# Designing a nanobody against a CHAD domain-containing protein

Target, a bacterial CHAD domain-containing protein: MSIKIQISPGELIDKFTILDIKLNRIKEKGKNQNIRKEHKILKRQIEKNLPKSKRLSALISKLKIINKALWDIEDQIRVCERKQDFEKKFIKLARSVYQKNDLRSSYKREINKLLGSEIIEEKSYESYS

Starting nanobody, numbered sequentially along the chain: QVQLQESGGGLVQPGGSLRLSCAASGRTEGLYAMGWFRQAPGKGREFVASIRSLFGITDYTDSVKGRFTISRDNAKNTMYLQMNNLKPEDTATYYCARGDLLTGKRRPEDYDHWGQGTQVTVSS

Predicted structure:
Amino acid sequence: MSIKIQISPGELIDKFTILDIKLNRIKEKGKNQNIRKEHKILKRQIEKNLPKSKRLSALISKLKIINKALWDIEDQIRVCERKQDFEKKFIKLARSVYQKNDLRSSYKREINKLLGSEIIEEKSYESYS
Amino acid sequence: QVQLQESGGGLVQPGGSLRLSCAASGRTEGLYAMGWFRQAPGKGREFVASIRSLFGITDYTDSVKGRFTISRDNAKNTMYLQMNNLKPEDTATYYCARGDLLTGKRRPEDYDHWGQGTQVTVSS
């Protein structure tokens, strides 16, 4: 049994850009085949359900760039963990990961706003906390 | 702030399967790692598997590779551990845990929040 749930266009596009990165970075054959299958499904959903515009394309590009940067930061964090090196490089990575994740969230919110999504991202960006 | 609750444990014959769930509530957003640890009587907590929030990158201890699968459902704030081909040595109390993405993934001290545990017993 599969379950269908509503997903914001920002979340959908974010997931797609992450799958695109994984497809290029994860070489293990079984995992890569699964990634390719999901990537194809999401690509179809995007083409079917989302209008094309120059502004949307720019936001998707920005989101992909920021997700690539975050992937590289997570790789470098793993290196620091293996070496038990939590000094200057780790501090730099720590500052960067949170800043870039805020940008990622901002781009998702802009995609939702551009495409008129009413729901999910509003809770994620509420200014109190 | 974050509360974790495990479920899905039980008694199973060797070769059987169980799926553990870890439901998170409270302040669940942000960058984190989640993991499963297990503890047999008289032993320390042993790392089983982890998943990082950024991109779902997983890690497994060698003795469970190919048999166990960690996954997450972001919409439900729930982490899962699918355990297949269970062996008597998998008998333990299983704990889910959550820690900051930046500080760890394999050591118990890298995790800040813990569930109460669920018992898995593999016996003929």

All structures and binding outcomes here are computed predictions, not measurements.

## CDR1 and its neighbouring loops

Q: Is E29I in the binder harmful or helpful to the complex?

A: Harmful, by prediction. E29, in CDR1, has no lasting contact with the target, yet the isoleucine variant cannot be placed reliably. The contacts do not explain this. The starting sequence remains the working design.

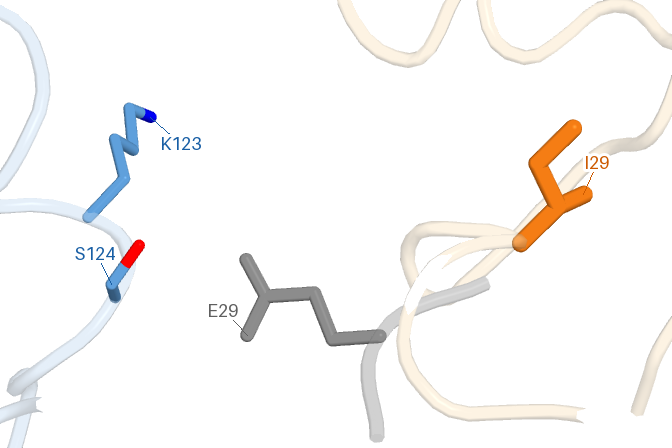
E29I laid onto the earlier pose near target K123 and S124, with the old side chain gray, the new one orange and target residues blue. In every panel, a dashed line is a polar contact in that particular model; some don't hold up in repeat predictions, and the text doesn't count them.

Q: What do you predict for complex formation with L54F and T103S together?

A: It is predicted to be disfavoured. L54 in CDR2 rests against target L70 and E74, while T103 in CDR3 only grazes target E81. The variant's position is uncertain. Phenylalanine may be too bulky, but either replacement could be responsible, and neither is kept.

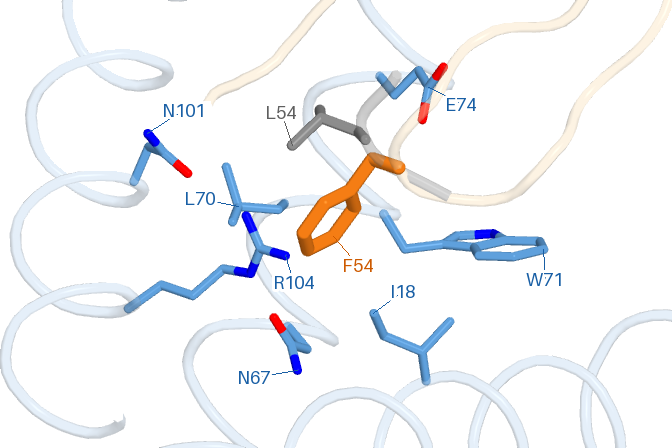
L54F among target I18, L70, W71 and E74.

Q: If you tried L31A, what would you anticipate for binding?

A: A predicted decline. In CDR1, leucine lies against target V97, Y98 and N101. Alanine is probably too short to cover that patch, and no dependable binding arrangement emerges. L31 stays.

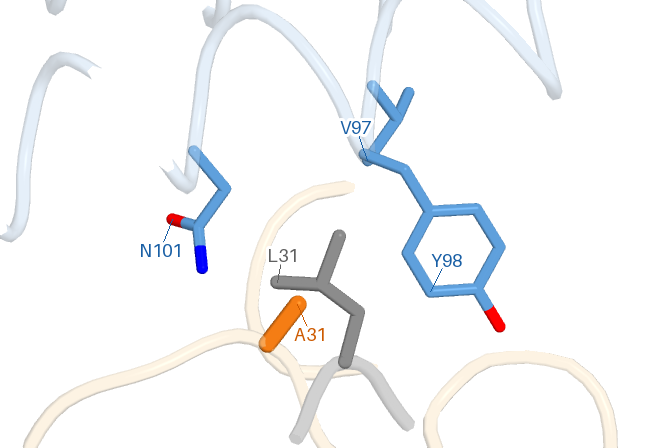
L31A beside target V97, Y98 and N101.

## The surface around target E74

Q: Does L101H harm or help the complex?

A: It is predicted to help. This CDR3 leucine only brushes target E74, E81 and V97, whereas histidine hydrogen-bonds to E74. A polar ring plausibly suits the acidic neighbour better than a hydrocarbon does. This variant becomes the working design.

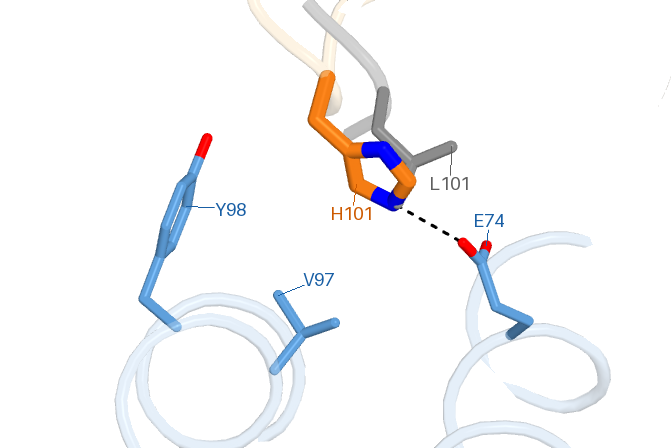
L101H with target E74, V97 and Y98.

Q: How does F55V affect complex formation?

A: Complex formation is predicted to be strongly disfavoured. The CDR2 phenylalanine spans target I18, N67, L70, W71 and E74. With valine, the binder has no reliable placement, suggesting that this largely nonpolar patch needs a broad side chain. F55 stays.

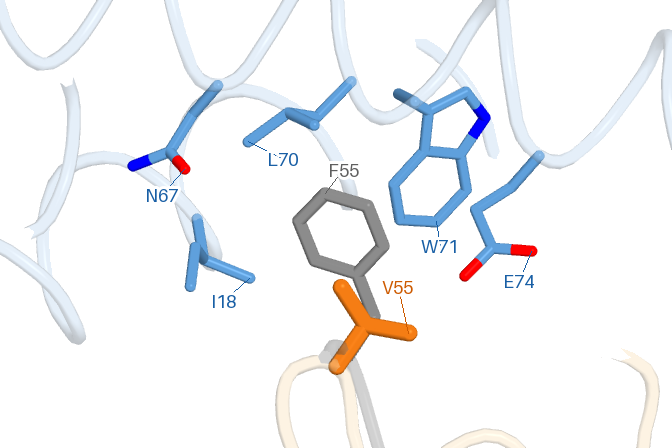
F55V laid onto the earlier pose, among target I18, N67, L70, W71 and E74.

Q: What would you anticipate from H101R?

A: A decline in modelled binding. Arginine might seem a natural partner for target E74, but histidine's hydrogen bond disappears, arginine finds no stable contact, and the binder sits differently. Fit seems to matter more here than positive charge. H101 stays.

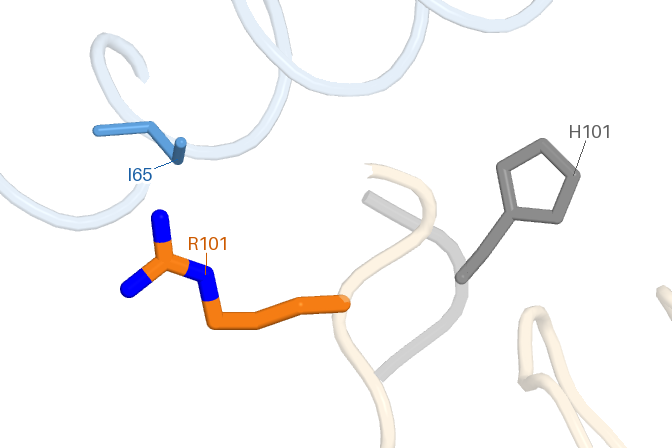
H101R near target I65, with the old binder laid onto the new pose.

Q: Are R52K and D100K together harmful or helpful?

A: Very harmful, in the prediction. R52 in CDR2 forms salt bridges with target E74 and E81, and D100 in CDR3 hydrogen-bonds to target Y98. The variant cannot be positioned with confidence. Lysine lacks arginine's broad, forked tip at 52 and reverses the charge at 100, but these effects cannot be separated. Both replacements are dropped.

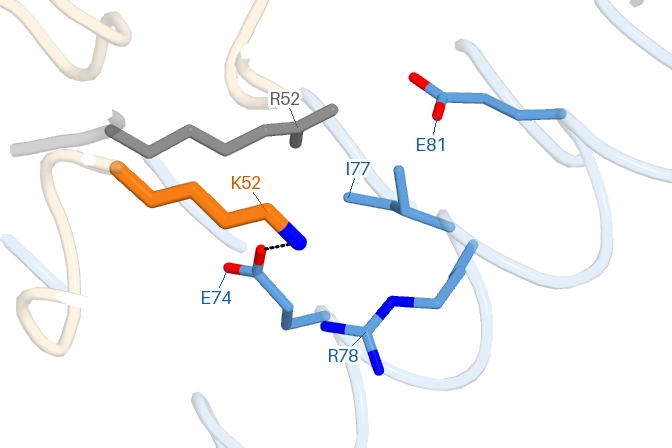
R52K with target E74, I77, R78 and E81.

Q: What do you predict for complex formation with L54I?

A: It is predicted to be strongly disfavoured. Leucine's contacts with target L70 and E74 give way to an unresolved arrangement. Isoleucine is the same size but branches nearer the backbone, so shape probably matters as well as hydrophobicity. L54 stays.

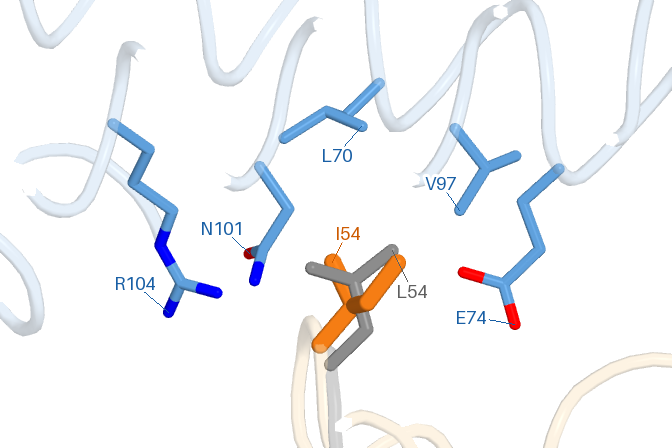
L54I near target L70, E74, N101 and R104.

## The target helix from W71 to R78

Q: If you tried I57R with D100N, what would you anticipate?

A: An improvement in predicted binding. I57 in CDR2 has no consistent contact in the working design. Arginine reaches target W71 and forms salt bridges with E74 and D75, despite lying near the target's positive R78. At binder position 100, the hydrogen bond to target Y98 fades to a light touch. Binder R52 also settles against target E74, while binder L31 leaves target V97.

Arginine's new contacts offer a plausible reason, but neither replacement is tested alone. Both enter the working design.

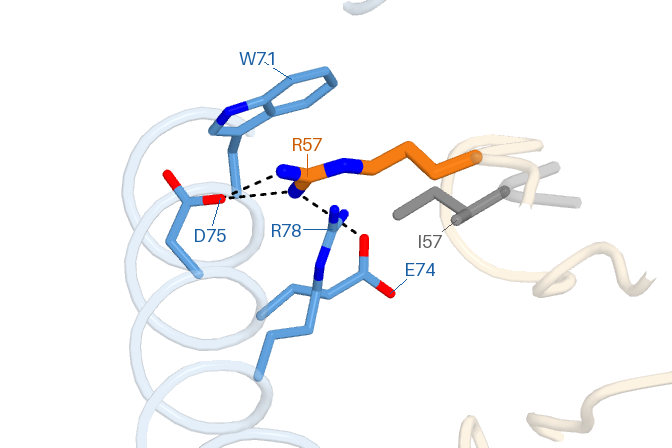
I57R with target W71, E74, D75 and R78.

Q: Is R57F harmful or helpful?

A: Neither; it is predicted to be roughly neutral. Phenylalanine gives up the salt bridges but lies against target W71, E74 and R78, and removes the like-charge pairing with R78. Broad surface contact may compensate for the lost attraction. The working design keeps R57.

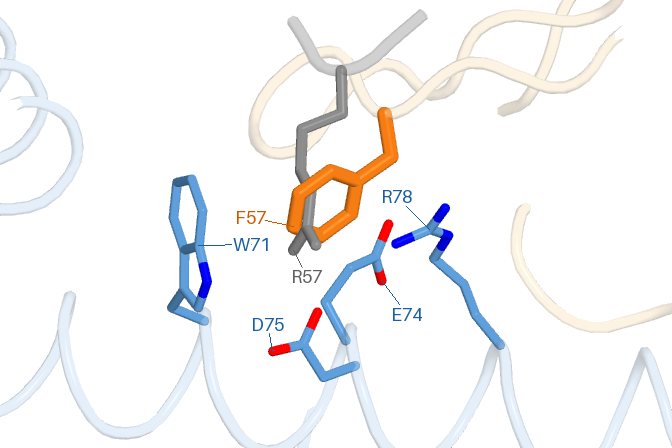
R57F beside target W71, E74, D75 and R78.

## CDR3 near target E81 and F86

Q: What does K105L do to complex formation?

A: Complex formation is predicted to be strongly favoured. Lysine leans on target F86, while leucine merely skims target E81, so local contacts do not explain the gain. Elsewhere, binder L54 gains target I18, and binder F55 gains target I21 and E74. Binder R52 loses its salt bridge to E81, but binder R57 escapes the like charge of target R78. The benefit may come from better seating of CDR2. L105 joins the working design.

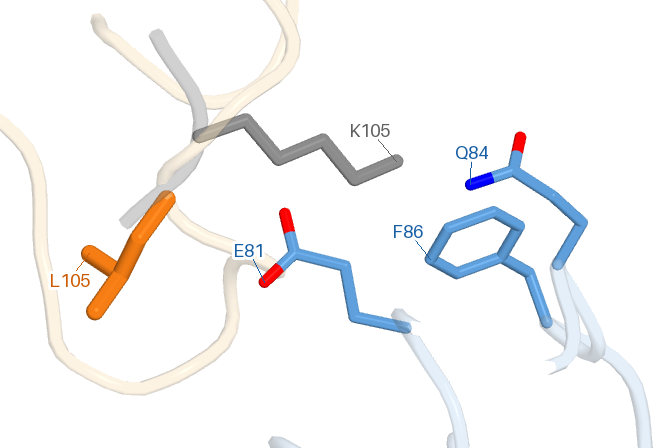
K105L near target E81, Q84 and F86.

Q: What would you anticipate from G104Y?

A: A predicted decline. Glycine makes only glancing contact with target E81 and F90, and tyrosine presses against both, plus F86. However, binder D59 loses a salt bridge to target R78, and binder R57 loses close packing with target E74 and nears R78 again. The added bulk may unsettle CDR2. G104 stays.

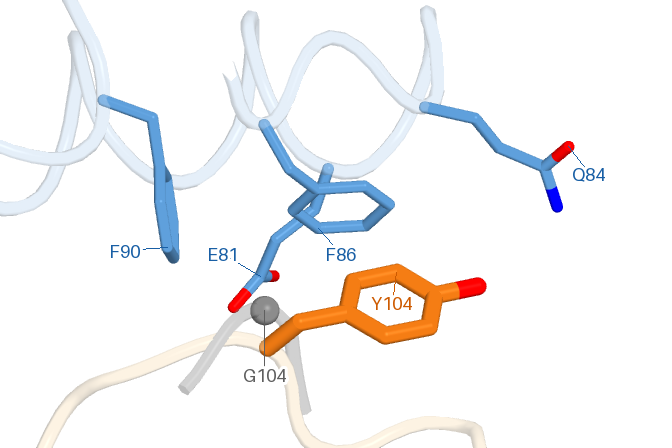
G104Y among target E81, Q84, F86 and F90.

Q: Does L105N harm or help the complex?

A: It is predicted to harm it. The faint contact with target E81 becomes a backbone hydrogen bond, but binder L54 and F55 lose target I18 and I21, respectively. Both contacts arrived with L105, which supports an indirect role for leucine. It stays.

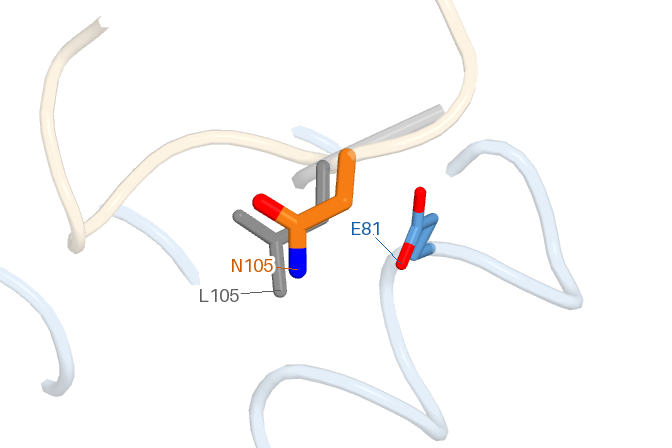
L105N beside target E81.

## The CDR1 and CDR2 loops

Q: What do you predict for A33T?

A: It is predicted to leave complex formation essentially unaffected. Neither alanine nor threonine at this CDR1 position engages the target consistently, so the extra hydroxyl has no evident partner there. A33 stays.

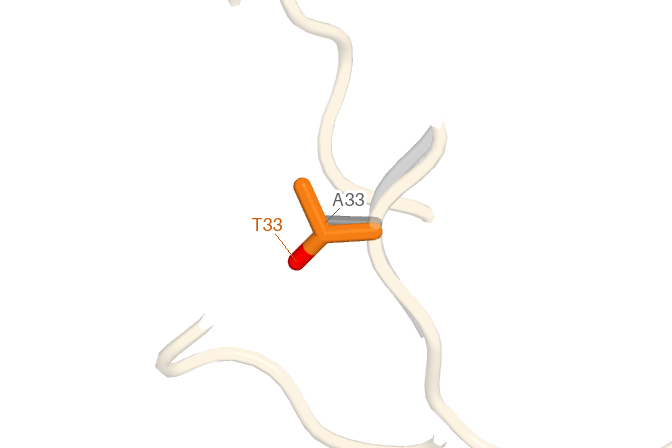
A33T, with no target residue close enough to be drawn.

Q: If you tried L54N, what would you anticipate?

A: A large decline in predicted binding. Leucine nestles against target I18 and L70, whereas asparagine hydrogen-bonds to target R104. Binder F55 also loses target I21, and the salt bridge from binder D59 to target R78 breaks. One polar bond apparently cannot replace a well-fitted nonpolar contact. L54 stays.

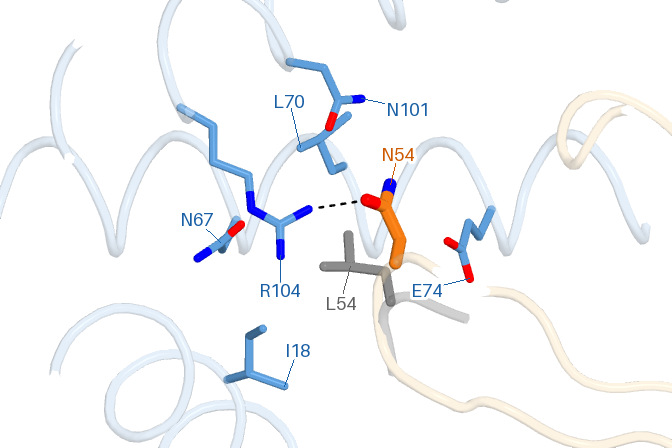
L54N among target I18, L70, E74 and R104.

Q: Are A33T and R57I together harmful or helpful?

A: Very harmful, by prediction. Binder position 33 still makes no lasting contact. Arginine lies against target W71 and E74, hydrogen-bonds to the W71 backbone and forms salt bridges with E74 and D75; isoleucine only grazes target R78. The binder shifts, losing target I18 and I21. Since A33T alone is roughly neutral, R57I is the likelier cause. Neither is kept.

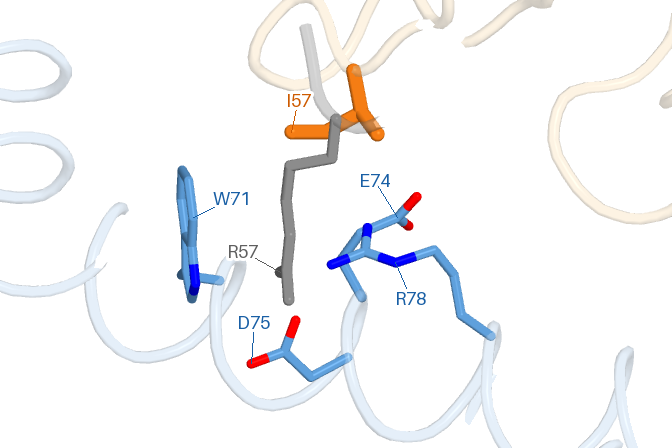
R57I with target W71, E74, D75 and R78.

## What this target wants from a binder

The best design carries I57R, D100N, L101H and K105L. It is predicted to bind far better than the start, with a confidently modelled interface.

Final sequence: QVQLQESGGGLVQPGGSLRLSCAASGRTEGLYAMGWFRQAPGKGREFVASIRSLFGRTDYTDSVKGRFTISRDNAKNTMYLQMNNLKPEDTATYYCARGNHLTGLRRPEDYDHWGQGTQVTVSS

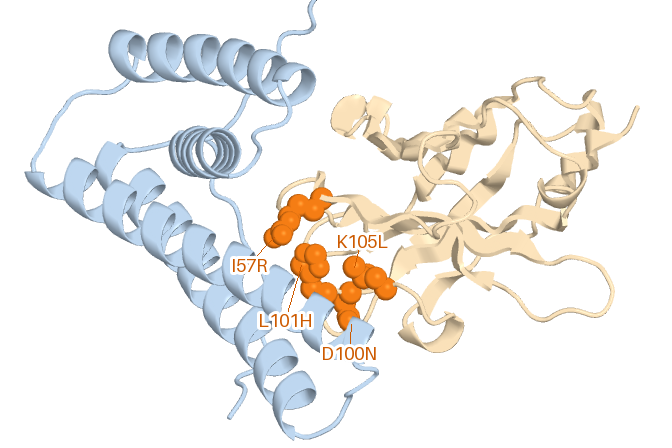
The final complex, with the target pale blue, the binder pale orange and side chains that differ from the start as orange spheres.

The predictions favour a nonpolar CDR2 anchor: leucine at 54 against target I18 and L70, and phenylalanine at 55 across target I18, I21, L70 and W71. Binder position 57 appears to need a large side chain that reaches target W71 and E74, with arginine and phenylalanine faring similarly.

Histidine at binder position 101 is favoured, hydrogen-bonding to target E74, which binder R52 also touches. Binder D59 pairs with target R78, and binder L31, N100 and L102 meet target N101, Y98 and A94, respectively. Glycine at 104 and leucine at 105 are preferred, perhaps for how they seat the rest of the binder.

The predictions argue against shrinking L31 or F55, reshaping L54 or making it polar, putting isoleucine at 29 or 57, arginine at 101 or tyrosine at 104, and combining lysines at 52 and 100. They also disfavour gaining a local contact at the expense of the CDR2 anchor.